Client: One glutamate stands out at this site, an acidic residue among largely uncharged strands and helices. It belongs to a bacterial reverse transcriptase-like protein, possibly just one domain of it.

The target sequence: MPRNFLLYADGGSRGNPGEAAFGAVISESGKLVAELSERIGVATNNVAEYSGLIAGLRAIHQLDPEAQVLARMDSKLIVEQMSGNWKIKNHMQIP

The starting nanobody: EVQLVESGGGVVQPGGSLRLSCVASRIISSVDYMAWYRQTPGNQRDWLATIDINAPPAYADSVKGRFTVSRDNAKNTVYLQMNSLRPEDTALYYCRDLIGGYWGQGTLVTVSS

The two are predicted to dock like this:
């Protein structure tokens, strides 16, 4: 059976653009599985947020390539089904 | 697999110029959100410049006015034009795909008299 993960991803910058970072928290069945964070230099808020989402999805794919993921990014809710062919640069619409 | 390849580094005298290139390959479909960094031994990577199509290019104070970023989407390539080079610009220069988090392997720039 595929594993189910909850991913909370966030990112921001001091100014837009400005010094930026992202964070991601991954849980499974209410338990913490991983925490990620990274400073990325000067970027926009939007770039930081999506970078956090991609980092979180990549980490989950390494844990279970067939995982079901419910992701939250600020106010957005994203459902993602992993597969063995899933690639890191899946095209998400960047505003 | 290598996703970003920097080139154009070399040895140059103070006051000289170099143009660095960063070619993005197949998993990186556009160069809309890219950045340049540099690193000296024993130090963390320092941010230099950012391309974000939703904003004007941004530059670190140490390179503003001397370095210019640009891109050519048709060639999936970003550039760093470096003018008025100084010995303190000696470093390993990296490009980065900001969304995907990929780094290149770096190209060495040495500025010496």
């Amino acid at each position: 059976m595929p594993r189910n993960f909850l991913l909370y991803a966030d990112g921001g910058s001091r100014g837009n653009p400005g010094e930026a970072a992202f964070g991601a928290v991954i849980s499974e069945s209410g338990k913490l599985v991983a925490e990620l964070s990274e400073r990325i230099g000067v970027a926009t808020n939007n770039v930081a947020e999506y970078s956090g989402l991609i980092a979180g999805l990549r980490a989950i794919h390494q844990l279970d390539p067939e995982a079901q993921v419910l992701a939250r990014m600020d106010s957005k809710l994203i459902v993602e089904q992993m597969s063995g062919n899933w690639k890191i640069k899946n095209h998400m619409q960047i505003p | 697999e290598v996703q970003l390849v920097e080139s154009g580094g070399g040895v140059v005298q103070p006051g000289g110029s170099l143009r660095l290139s960063c070619v993005a390959s197949r998993i990186i479909s556009s160069v809309d959100y890219m950045a340049w960094y540099r690193q000296t031994p024993g130090n963390q990577r320092d941010w230099l410049a950012t391309i974000d199509i939703n904003a004007p290019p941004a530059y670190a104070d140490s390179v503003k006015g001397r370095f210019t970023v640009s891109r050519d989407n048709a060639k999936n390539t970003v550039y760093l034009q470096m003018n008025s080079l100084r010995p303190e610009d000696t470093a390993l220069y990296y490009c980065r795909d900001l969304i995907g988090g990929y780094w290149g392997q770096g190209t060495l720039v040495t500025v010496s008299s």

Consultant: Numbering runs sequentially along each chain, not by an antibody scheme. All structures and binding effects here are model predictions, and experiments could show something different. Each mutant is compared with the template, the best design so far.

Client: What does the nanobody's Tyr33 to His do in CDR1? The starting design has no reliable pose, so the tyrosine's contacts are unknown.

Consultant: Computed binding goes up sharply, and this becomes the template. His33 rests against the target's helical Val47. The smaller ring may fit where tyrosine cannot.

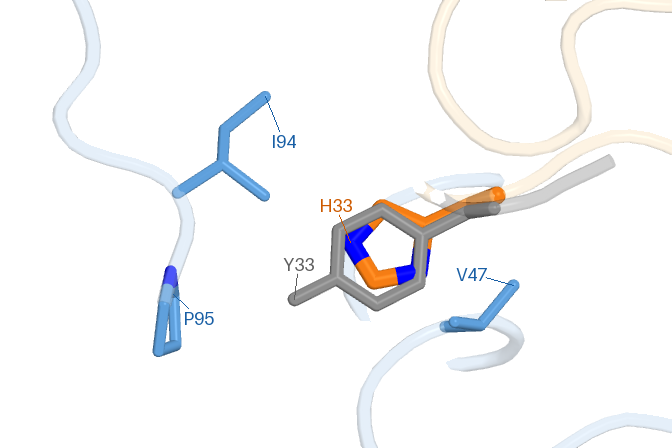
Tyr33 to His near target Val47, Ile94 and Pro95, with the old side chain gray, the new one orange and target residues blue. Throughout, dashed lines are the polar contacts of just the one model drawn; the text counts only contacts that most of the models share.

Client: And Asp52 to Thr in CDR2 with Asp97 to Tyr in CDR3? Asp52 grazes target Thr44 and Val47, while Asp97 forms a salt bridge with target Lys89.

Consultant: That mutant ranks far worse, with no dependable pose. Losing the charge pair may matter, but the two replacements can't be separated.

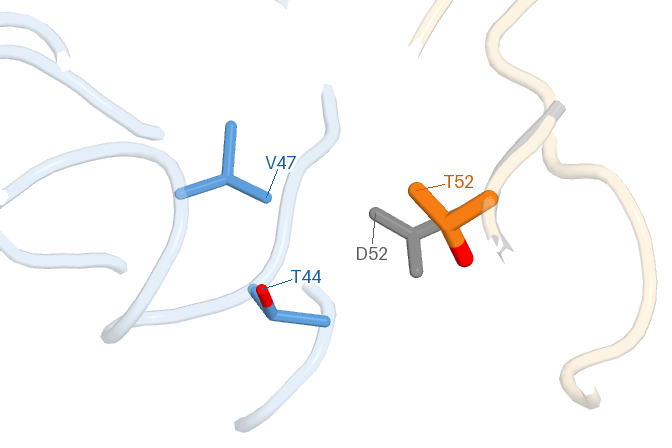
Asp52 to Thr, overlaid on the template's pose, near target Thr44 and Val47.

Client: What about Gly100 to Met in CDR3? The glycine's backbone hydrogen-bonds to target Arg58.

Consultant: The predicted effect is neutral, so the template stays. Methionine keeps that bond and adds packing against target Ile54 and Ile88, yet those contacts bring no evident gain.

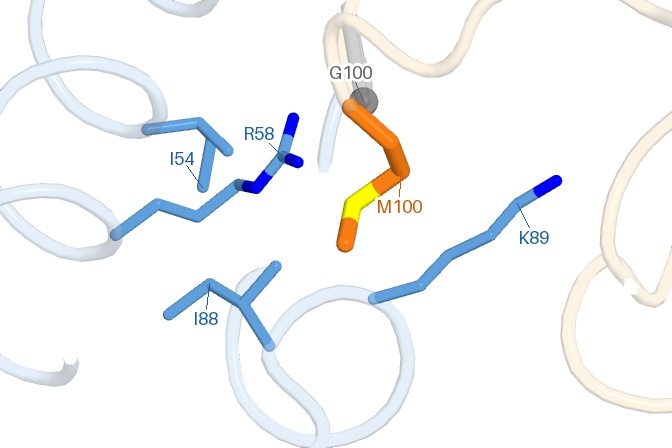
Gly100 to Met among target Ile54, Arg58, Ile88 and Lys89.

Client: Suppose Asp52, with its light touch on target Thr44 and Val47, goes to Arg alone?

Consultant: Computed binding goes down steeply, and no convincing pose emerges. A long, positive side chain may be hard to accommodate here.

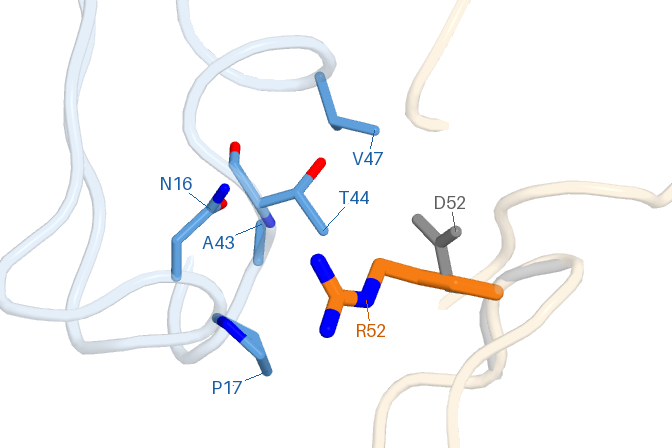
Asp52 to Arg, overlaid on the template's pose, near target Pro17, Thr44 and Val47.

Client: And Asp52 to Leu, at that same spot?

Consultant: It is a poorer predicted binder. Leucine reaches the target's loop residue Pro17, and the nanobody shifts. Aspartate may help hold the CDR2 shape, though its sparse contacts don't explain the preference.

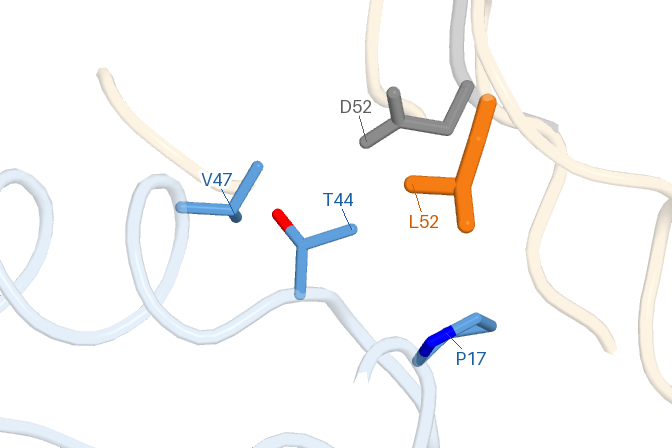
Asp52 to Leu beside target Pro17, Thr44 and Val47.

Client: How about Ala55 to Ile in CDR2 with Tyr102 to Ile in CDR3? Ala55 lies against target Pro17, and Tyr102 against target Arg58 and Ile88.

Consultant: The mutant ranks better, and both replacements enter the template. Ile55 covers Thr44 as well as Pro17, while Ile102 only brushes Arg58. Fuller coverage of the target's loops could be the reason, but neither replacement can take the credit alone.

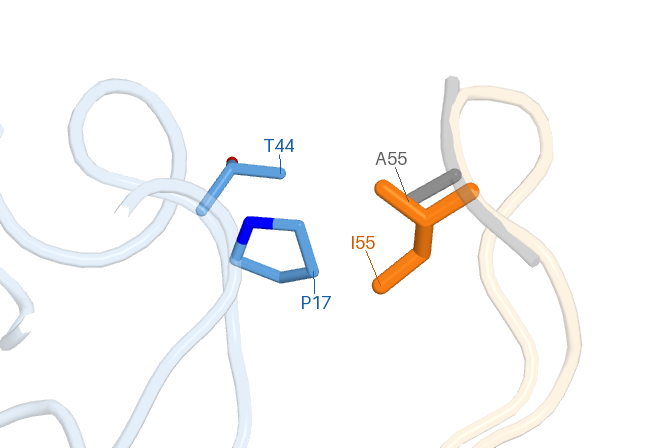
Ala55 to Ile beside target Pro17 and Thr44.

Client: What of Thr50 to Tyr in CDR2? The threonine hydrogen-bonds to the backbone of target Val42.

Consultant: The predicted effect is strongly negative. Tyrosine packs along target Val42, Ala43 and Thr44, but the hydrogen bond is gone, as is the bridge from nanobody Asp97 to target Lys89. This strand seems to prefer a small polar partner to extra bulk.

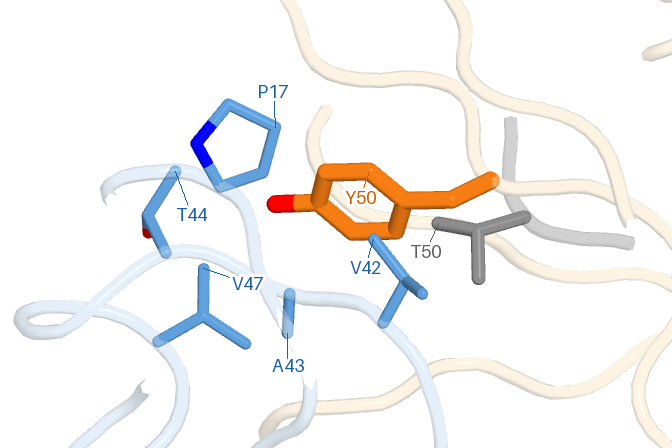
Thr50 to Tyr along target Val42, Ala43 and Thr44.

Client: Take Thr50 to Leu with Asp97 to Gln, then. Those residues hold the target's Val42 backbone and Lys89, respectively.

Consultant: This is a much poorer predicted binder. Leu50 meets target Pro17 and Val42, while Gln97 finds no lasting partner. The pose moves: nanobody Ile99 gains target Ile54, but nanobody Trp47 and Ala58 leave target Gly41 and Val42. Either lost polar link could contribute.

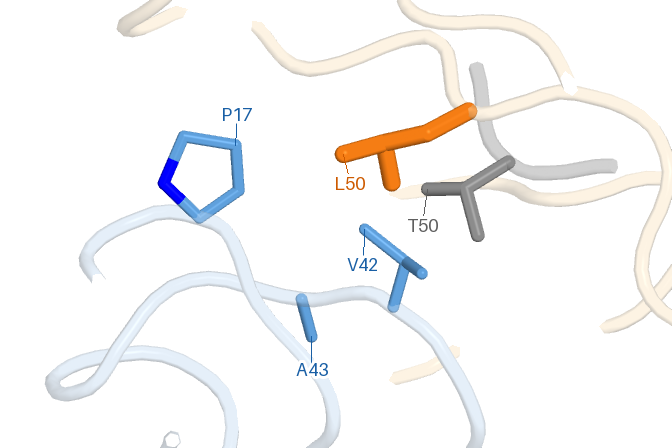
Thr50 to Leu near target Pro17, Val42 and Ala43.

Client: What happens with Gly101 to Trp in CDR3, where the glycine hardly reaches target Arg58?

Consultant: Computed binding goes down. Tryptophan spreads over target Phe22, Glu38, Ile54, Ala55 and Arg58, so more contact isn't automatically a gain. The ring might crowd Glu38, or the loop might need glycine's flexibility.

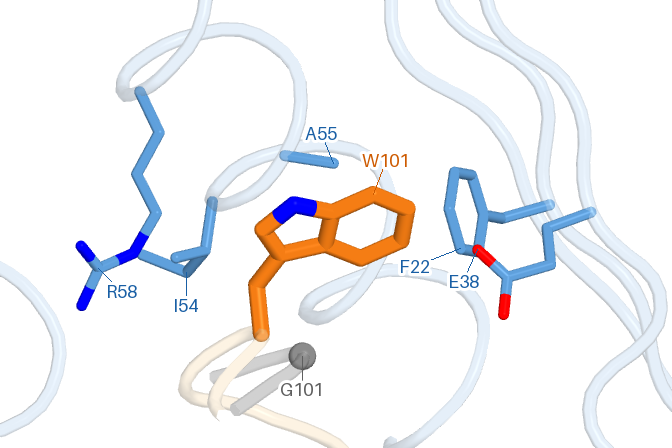
Gly101 to Trp against target Phe22, Glu38, Ile54, Ala55 and Arg58.

Client: And Arg96 to Glu with Asp97 to Glu? These CDR3 residues form salt bridges with target Glu38 and Lys89, respectively.

Consultant: The pair ranks far worse and yields no trustworthy pose. Glu96 would face another negative charge, a plausible cause, although lengthening residue 97 may also count.

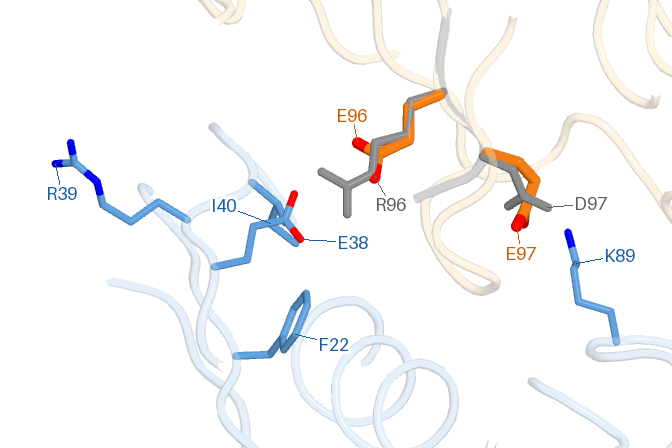
Arg96 to Glu and Asp97 to Glu, overlaid on the template's pose, near target Glu38, Ile40 and Lys89.

Client: What does Ile55 to Asn do? The isoleucine covers target Pro17 and Thr44.

Consultant: Computed binding goes down a long way. Asparagine keeps Pro17 but loses Thr44, while nanobody Thr50 picks up packing on target Val42. A polar amide is probably a poor match for proline's ring and threonine's methyl group.

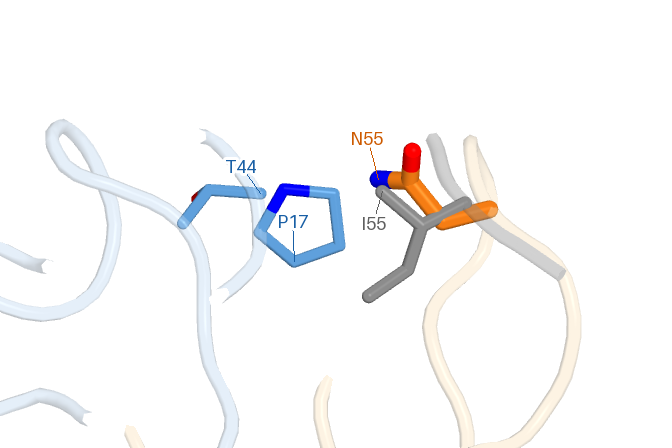
Ile55 to Asn beside target Pro17 and Thr44.

Client: How does Gly100 to Met fare on the present template? The glycine still has its backbone bond to target Arg58.

Consultant: Here the predicted effect is positive, and Met100 joins the template. It packs against target Ile54 and Ile88, without the Arg58 bond. Context may explain the difference: nanobody Tyr102 used to cover Ile88, and its replacement perhaps leaves that hydrophobic patch for methionine.

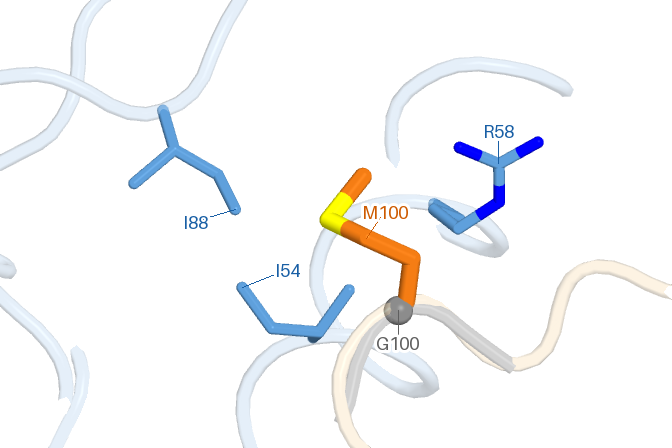
Gly100 to Met near target Ile54, Arg58 and Ile88.

Client: And Asp52 to Tyr? The aspartate now just skims target Val47.

Consultant: That is a far poorer predicted binder, with no settled pose. Arginine, leucine and tyrosine are all larger and uncharged or positive, so size or the lost negative charge could be responsible.

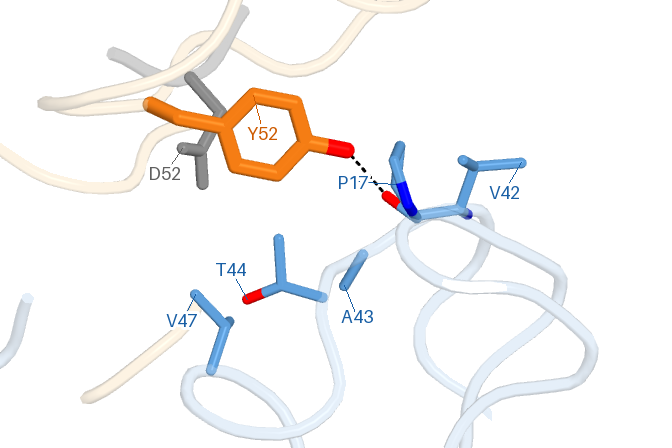
Asp52 to Tyr, overlaid on the template's pose, near target Pro17, Thr44 and Val47.

Client: What about Arg96 to Tyr, at the salt bridge with target Glu38?

Consultant: It ranks much worse. Tyrosine makes only glancing contact with target Glu38 and Ile40, though nanobody Leu98 gains packing on Ile40. As a single replacement, it points to the charge pair being important.

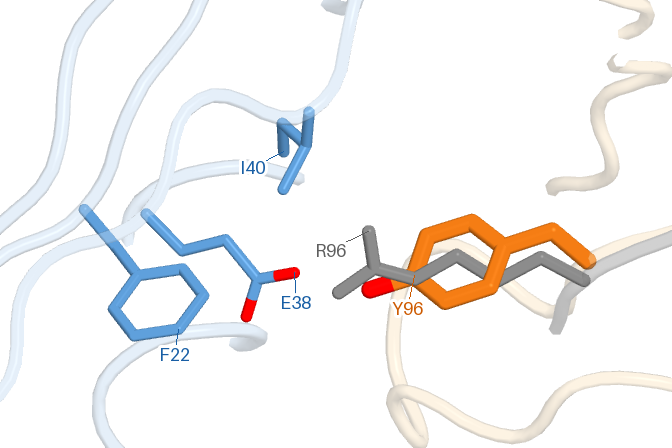
Arg96 to Tyr near target Phe22, Glu38 and Ile40.

Client: Consider Thr50 to Pro with Arg96 to Lys. The old residues bond to the target's Val42 backbone and Glu38, respectively.

Consultant: The predicted effect is heavily negative, and the pose becomes uncertain. Proline has no hydroxyl and restricts the backbone, while lysine keeps the charge with less reach. Whether lysine alone would serve stays open.

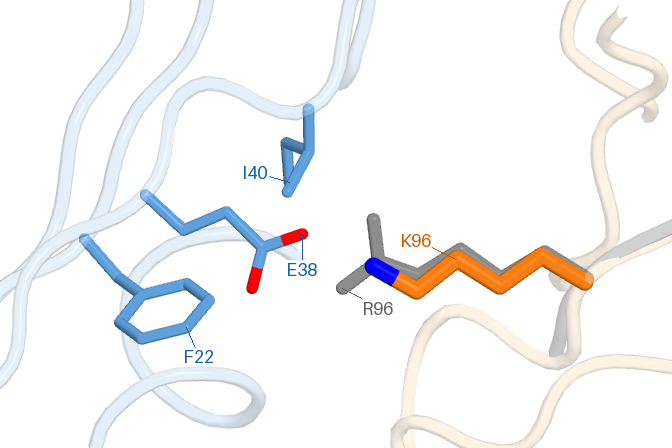
Arg96 to Lys, overlaid on the template's pose, near target Phe22, Glu38 and Ile40.

Client: And Arg96 to Tyr with Leu98 to Arg? Arg96 pairs with target Glu38, while Leu98 in CDR3 packs on target Val47 and hydrogen-bonds through its backbone to target Ser51.

Consultant: Computed binding goes down markedly, with no credible pose. Tyr96 is already costly alone, so the share due to putting a charge beside Val47 is unclear.

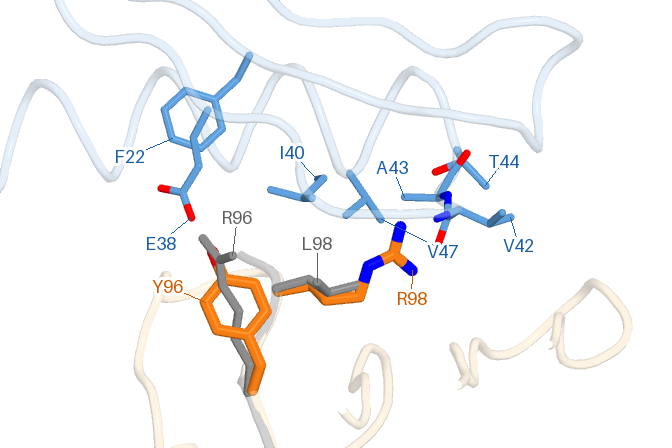
Leu98 to Arg and Arg96 to Tyr, overlaid on the template's pose, near target Glu38, Ile40 and Val47.

Client: What of His33 to Ile with Asn54 to Tyr? His33 touches target Val47 and hydrogen-bonds to the backbone of target Pro95, which Asn54 in CDR2 only grazes.

Consultant: This mutant ranks far worse and can't be placed reliably. Isoleucine's side chain cannot make that hydrogen bond, but the bulk of Tyr54 may be involved too.

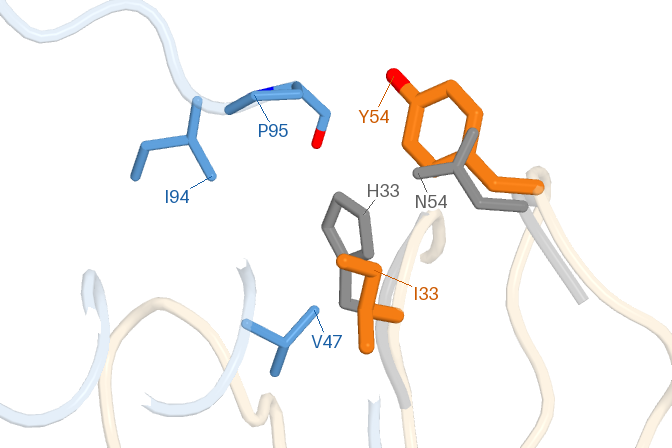
His33 to Ile and Asn54 to Tyr, overlaid on the template's pose, near target Val47, Ile94 and Pro95.

Client: How about Arg96 to Phe, again opposite target Glu38?

Consultant: It is a much poorer predicted binder, lacking a clear pose. As with tyrosine, a neutral ring apparently can't stand in for the salt bridge.

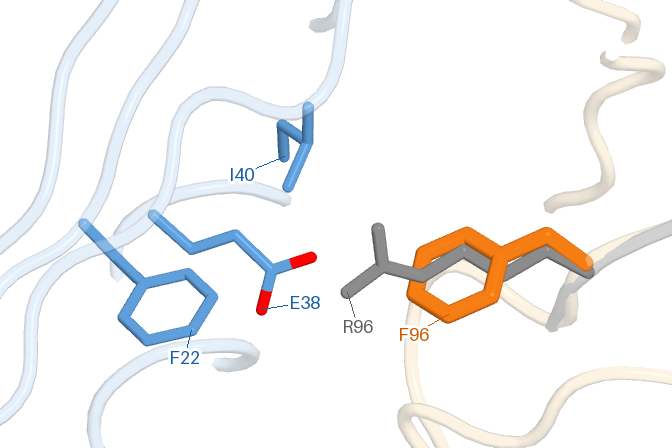
Arg96 to Phe, overlaid on the template's pose, near target Phe22, Glu38 and Ile40.

Client: And Ile99 to Thr in CDR3? The isoleucine nestles against target Val47, Tyr50 and Ile94.

Consultant: The predicted effect is negative. Threonine keeps Val47 and Ile94 but loses Tyr50, while nanobody Thr50 gains packing on target Val42. The smaller, more polar side chain probably underfills this hydrophobic patch.

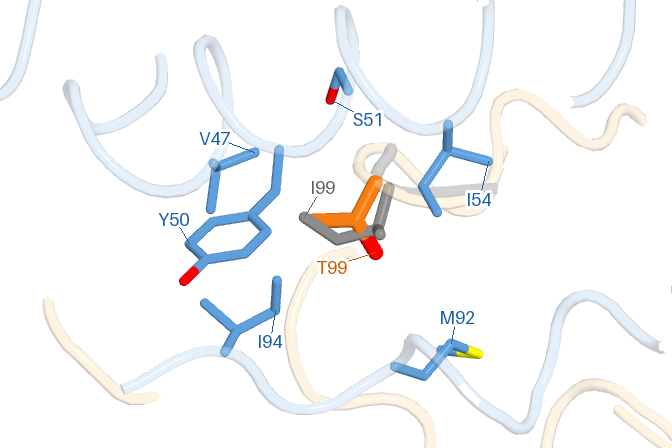
Ile99 to Thr near target Val47, Tyr50 and Ile94.

Client: Which design comes out best overall?

Consultant: The one carrying Tyr33 to His, Ala55 to Ile, Gly100 to Met and Tyr102 to Ile. It is a far better predicted binder than the start, with a moderately confident interface.

Its sequence: EVQLVESGGGVVQPGGSLRLSCVASRIISSVDHMAWYRQTPGNQRDWLATIDINIPPAYADSVKGRFTVSRDNAKNTVYLQMNSLRPEDTALYYCRDLIMGIWGQGTLVTVSS

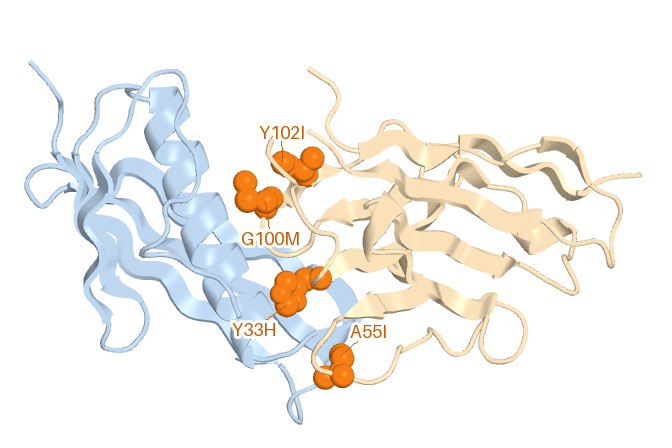
The whole final complex, with the target pale blue, the nanobody pale orange and side chains that differ from the start as orange spheres.

Client: So what does this target want from a binder?

Consultant: The predictions favor arginine at nanobody position 96, facing target Glu38. Along the neighboring target strand, nanobody Tyr37 and Thr50 hydrogen-bond to the backbones of Ile40 and Val42, supported by packing from nanobody Trp47 and Ala58. Nanobody His33 combines contact on target Val47 with a bond to the target's Pro95 backbone.

They also favor nonpolar side chains at nanobody positions 98, 99 and 100, over target Val47, Tyr50, Ile54, Ile88 and Ile94, with Met100 helping only in the template containing Ile55 and Ile102. Position 55 does better with isoleucine than asparagine beside target Pro17. Nanobody Asp97 is less certain, since it is never replaced alone and its Lys89 bridge is absent from the final interface.

The predictions argue against aromatic rings at nanobody position 96, bulky side chains at 50, 52 and 101, and polar ones at 55 and 99.